Minibinder variants against a RiboL-PSP-HEPN domain protein

The binder covers a helical surface on a RiboL-PSP-HEPN domain-containing protein from Candidatus Berkelbacteria, where leucine, isoleucine and valine side chains lie among lysines, arginines and glutamates. All structures and binding outcomes here are computed predictions, not measurements.

Target sequence: MSKRNKETIEQKIVIGFFRGIWWLITLPFKGLRRKKQLNLEDKKYIILKRQEIESYLKSENHLELRHAVFEADKLVDFVLKKRNYHGETFADRLRSAEKFTTPAVYNNIWQAHKVRNQIAHEDNAAISNQTLKNAINLFLVCLRSI

Starting 84-residue minibinder: HNDEKDAAMVKKLLEKGIAEGSKAVLNGQATDDMIMDLEDEADFLQLLLDKNGPEPELEKVLAQAREMIEQLKAGVAKQEAAAA

Backbone model:
């Protein structure tokens, strides 16, 4: 007397079919979103722009550091656009990226963007060079993660 | 677009970054920024090689860059351990 504990071929086909359908149904919601690949021209632009921005980190000139904060903010937004994150503003695009980034990366970019907004409005004229340098570093460190 | 010009440009950037990275490892001054710069430049050179086919001189520089990236990562870890 033999026991059949194995699935029949018909059962395997049916189970595989429904698992395939569930897999297809769930793909667009969670794990299929891949970062759009950057083309050669975009990578070249990022490489050269990073080096320009990094050259300002050695400066103690407040205006050069403010310029570099703006340039780093624009570079991050350039990458967000090239990754096809939806939105009309930096903030909108960053919110669209939130679920595809780590909380640390998301919060760091947001922190740096707030510094950029502070200097743009001139509401807090006593922003230190160290605060500017920290914002620039946060932008640059997070570029690969978005 | 001139891929030969772009390959020459990134080769020079990688060679400079490798030399600076070597000094930084020796002096205990390795940084995450150095790692990220070399990784971006290496990725760019890899894309050029994928597009245009193998080129031994570029492949050699790419391999040297990837070895330097690993040395820089180990350097940062050692520096953080020494600071604790």

Each design is compared with its parent, the best design so far. Edits carry forward only when a design becomes the parent.

Binder K51, on helix 2, only grazes target L40. Applied to the parent, K51→Y is predicted to disfavor binding. No reliable pose emerges, and so slight an original contact does not explain the loss.

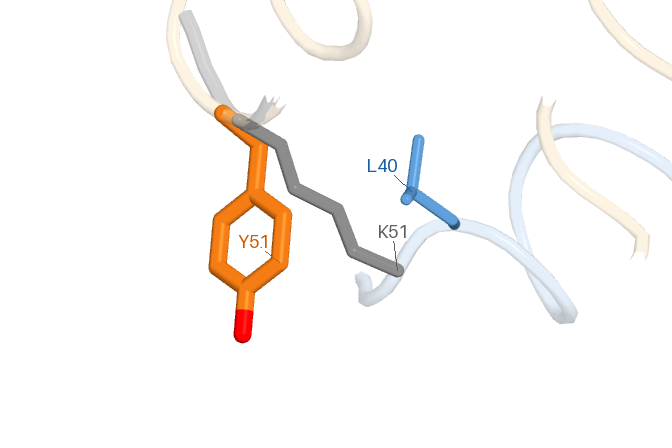
K51→Y overlaid on the parent's pose near target L40, with the old side chain gray, the new one orange and target residues blue. Dashes in these pictures mark polar contacts in a single prediction; the text follows the consensus of the predictions, so the two can differ.

D40→L replaces a helix 2 aspartate that forms salt bridges with target R50 and R144. This design is expected to bind more weakly than the parent. Its placement is uncertain, but leucine cannot pair with either arginine, which likely explains the result.

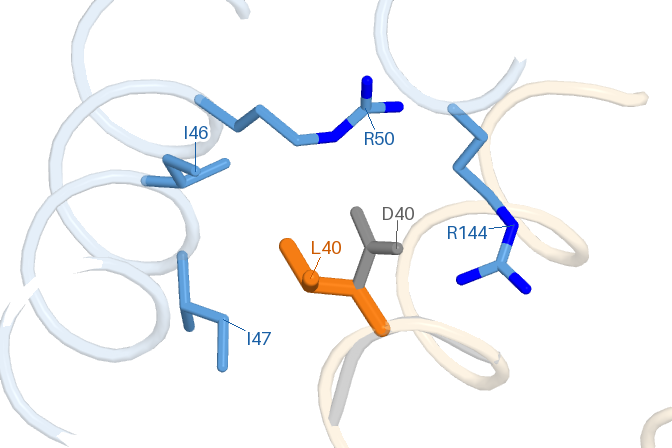
D40→L overlaid on the parent's pose, with target I46, I47, R50 and R144.

E39→Q alters the neighboring binder residue, also salt-bridged to target R144. The modelled interface is plausibly less stable. The binder finds no dependable pose; since glutamine is about the size of glutamate, the missing charge is the probable cause.

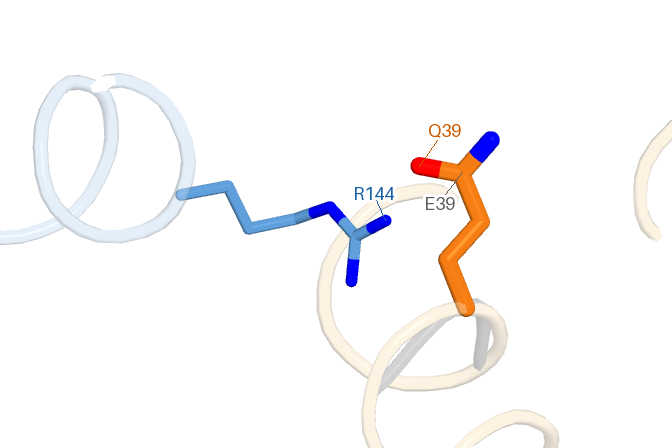
E39→Q overlaid on the parent's pose beside target R144.

Binder F44, on helix 2, nestles among target L40, K43, K44 and I47. Predicted binding after F44→L is weaker. The new contacts are unresolved, but leucine may be too small to span this patch of aliphatic side chains and lysine stems.

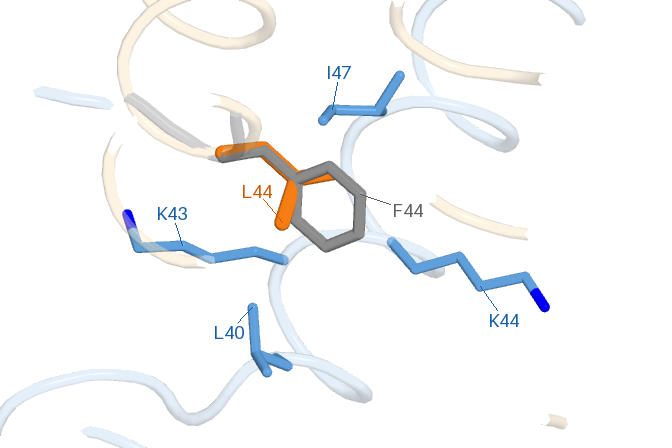
F44→L overlaid on the parent's pose among target L40, K43, K44 and I47.

D6→K and L13→F come together on helix 1, where D6 forms a salt bridge with target K44 and L13 rests against target Q51. The pair is predicted to reduce affinity. No clear pose results. Lysine may repel target K44, though the bulkier phenylalanine could also contribute.

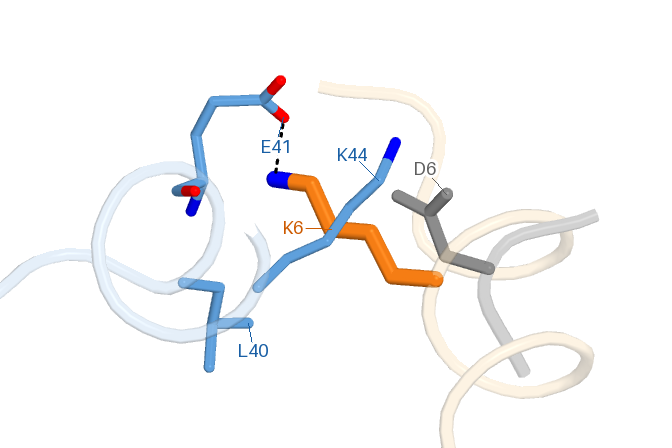
D6→K with target L40, E41 and K44.

Binder D37, early in helix 2, pairs with target R50 but lies near the like charge of target E54. Applied to the parent, D37→P is predicted to favor binding greatly, and this design becomes the parent. Proline lies against target R50, giving up both the salt bridge and the repulsion. Its ring may suit these particular surroundings, although the contacts alone do not explain so large a gain.

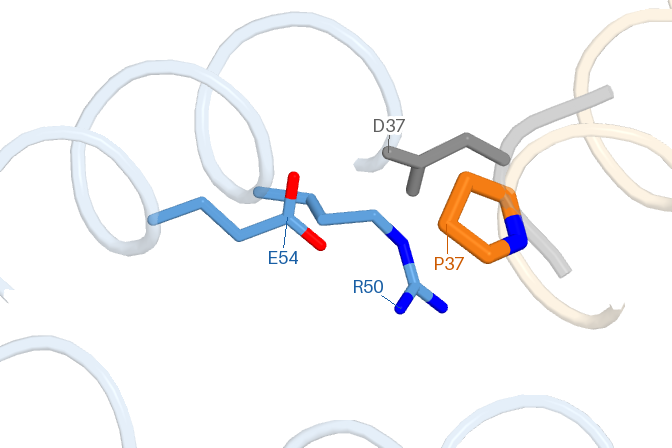
D37→P with target R50 and E54.

D33→L changes a residue near the start of helix 2 that only brushes target N137 and V141. This design is expected to bind more strongly than the parent, and takes its place. Leucine settles against both target residues, probably burying nonpolar surface that aspartate left exposed.

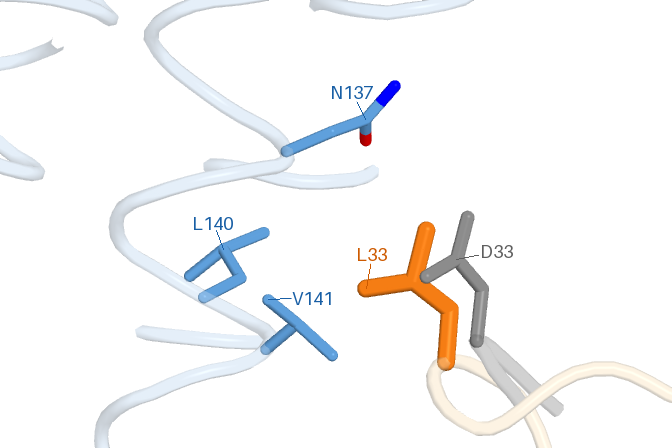
D33→L with target N137, L140 and V141.

M36→E and F44→Q replace a methionine lying against target R144 and the ring that covers target L40, K43, K44 and I47. The modelled interface is plausibly far less stable. There is no trustworthy pose. Lost hydrophobic packing is a likely cause, but the two edits cannot be separated.

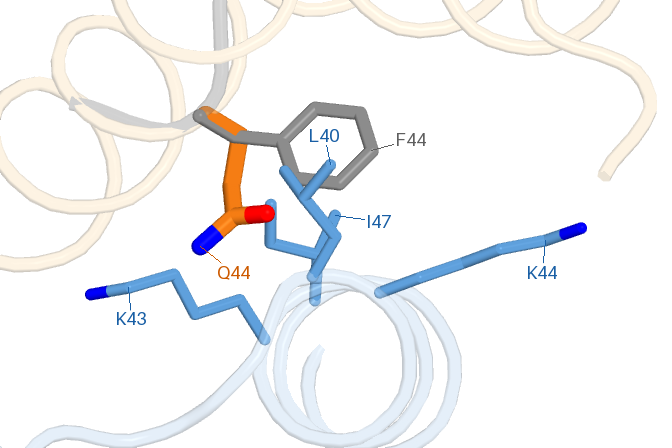
F44→Q overlaid on the parent's pose among target L40, K43, K44 and I47.

Binder D40 bridges target R50 and R144. Predicted binding after D40→E is far weaker. The pose shifts, and glutamate pairs with target R50 alone. As the charge is unchanged, side-chain length appears to matter for holding both arginines.

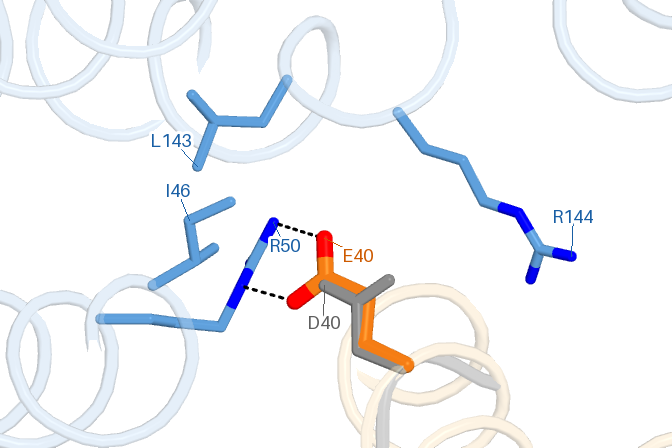
D40→E, with the parent overlaid on the new pose, near target I46, R50, L143 and R144.

D6→S and D43→K replace aspartates salt-bridged to target K44 and R144, respectively. Together they are predicted to reduce affinity sharply. The binder cannot be placed reliably. Neither new residue can keep its bridge, and lysine may repel target R144, but each edit's share is unknown.

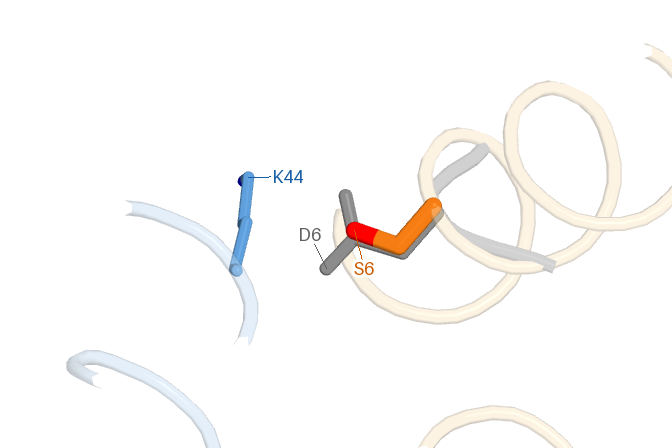
D6→S overlaid on the parent's pose beside target K44.

Binder L13 leans on target Q51. Applied to the parent, L13→H is predicted to disfavor binding strongly. Histidine keeps that contact and adds a hydrogen bond to the same glutamine, so the contacts do not explain the loss. A polar ring may be costlier to bury than leucine.

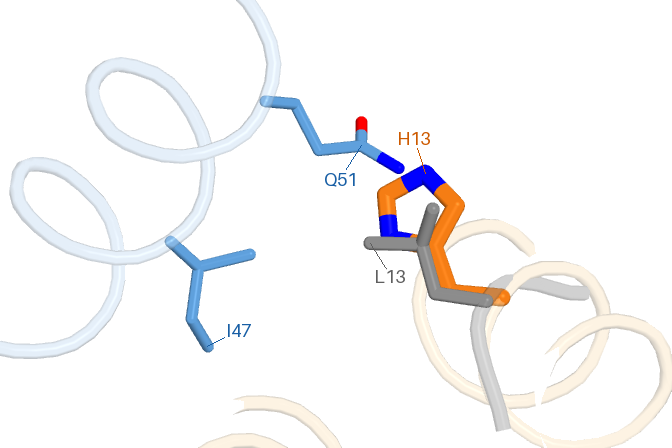
L13→H with target I47 and Q51.

E41→L and L47→D both fall on helix 2, where binder E41 touches target I47 and binder L47 touches target L40 and K43. This design is expected to bind more weakly than the parent. The new leucine still meets target I47, while the aspartate stays against target L40 and forms a salt bridge with target K43. These contacts show no obvious defect, and neither edit can be singled out.

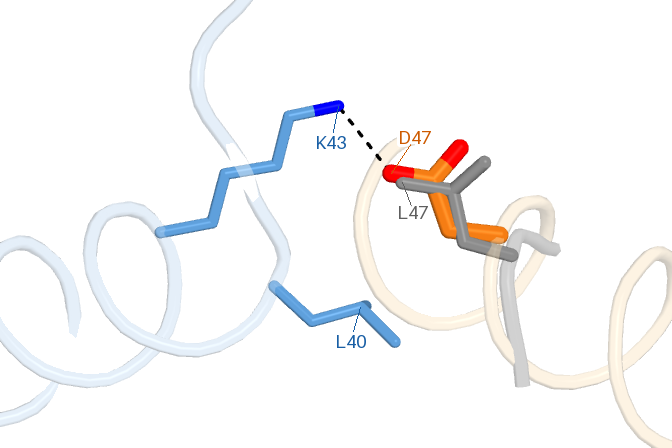
L47→D with target L40 and K43.

L33→T and E39→K change the leucine on target N137 and V141 and the glutamate paired with target R144. The modelled interface is plausibly less stable. Threonine reaches only target N137, and lysine lies against target R144 without a salt bridge. Reduced packing, the reversed charge or both may be responsible.

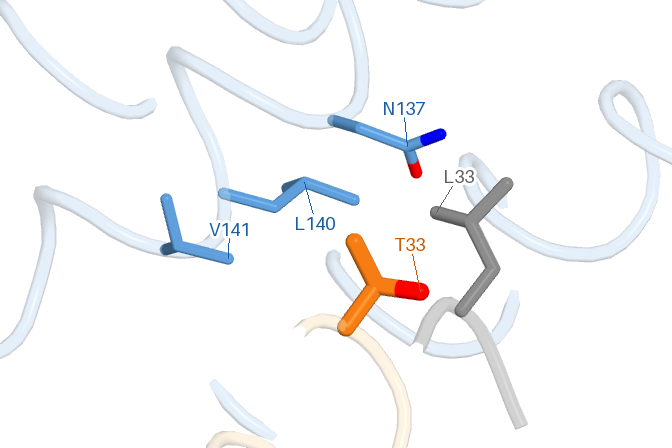
L33→T with target N137, L140 and V141.

P37→D and L47→D replace the proline against target R50 and the leucine against target L40 and K43. Predicted binding after these edits is far stronger, and this design becomes the parent. Binder D37 regains its bridge to target R50, again near target E54, while binder D47 touches target L40 and pairs with target K43. Elsewhere, binder L33 trades target N137 for E54, and binder E39 loses its bridge to target R144. The added bridges may drive the gain, but aspartate at either position has also appeared in weaker designs, so the effect seems to depend on context.

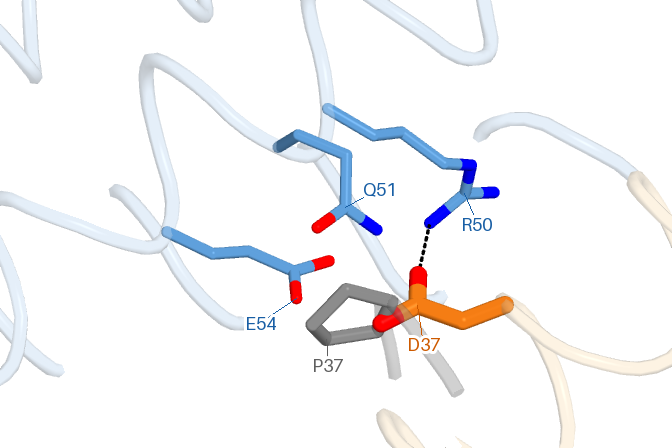
P37→D with target R50, Q51 and E54.

L33→G and D40→N alter the leucine now against target E54, L140 and V141 and the aspartate between target R50 and R144. The pair is predicted to reduce affinity greatly. Glycine scarcely reaches target R50, and asparagine lies against target R144 with a hydrogen bond in place of the salt bridges. Binder E39 recovers its own bridge to that arginine, apparently too little to offset the lost packing and charge.

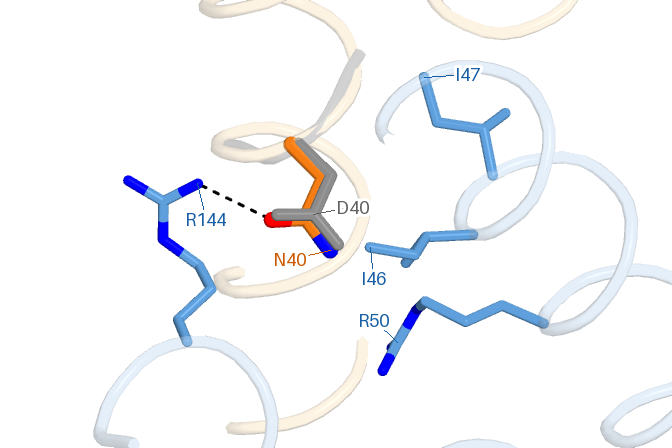
D40→N with target I46, I47, R50 and R144.

H1→S and D37→T change a binder loop residue with no lasting target contact and the aspartate paired with target R50 near E54. Applied to the parent, they are predicted to disfavor binding strongly. No settled pose emerges. Losing the bridge, or placing a β-branched residue in a helix, seems a likelier cause than the terminal edit, though neither edit is tested alone.

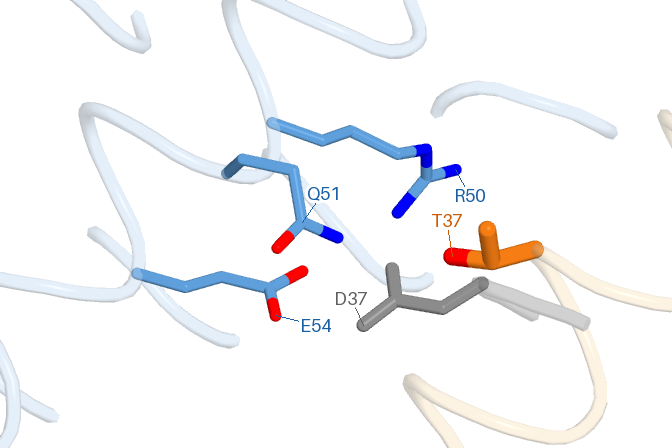
D37→T overlaid on the parent's pose near target R50, Q51 and E54.

The best design overall is the one made by P37→D with L47→D. It differs from the start only by D33→L and L47→D, has a confidently modelled interface, and is predicted to bind far more strongly.

Final sequence: HNDEKDAAMVKKLLEKGIAEGSKAVLNGQATDLMIMDLEDEADFLQDLLDKNGPEPELEKVLAQAREMIEQLKAGVAKQEAAAA

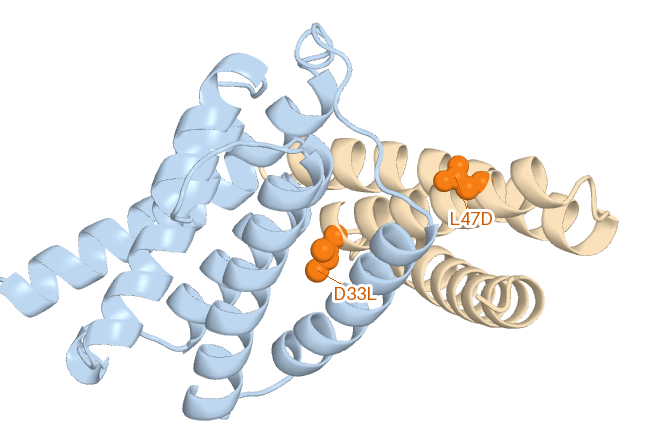
The final complex, with the target pale blue, the binder pale orange, and the D33→L and L47→D side chains as orange spheres.

The predictions favor a binder whose helix 2 offers acidic side chains to the target's basic ones. Binder position 40 calls for aspartate, which reaches both target R50 and R144. Around it, binder D37, D43 and D47 pair with target R50, R144 and K43, respectively, and glutamate is preferred to glutamine at binder position 39. On helix 1, D6 pairs with target K44. The aspartates at binder positions 37 and 47 are supported as a combination, since proline at 37 is favored in an earlier parent.

The predictions also favor substantial nonpolar side chains at three binder positions: F44 over target L40, K43, K44 and I47, L33 against target L140 and V141, and L13 against target Q51. They argue against shrinking binder F44, lengthening or neutralizing binder D40, and placing histidine at 13 or tyrosine at 51. Lysines facing target K44 or R144 and smaller residues at binder position 33 also look unfavorable, though that evidence comes only from paired edits.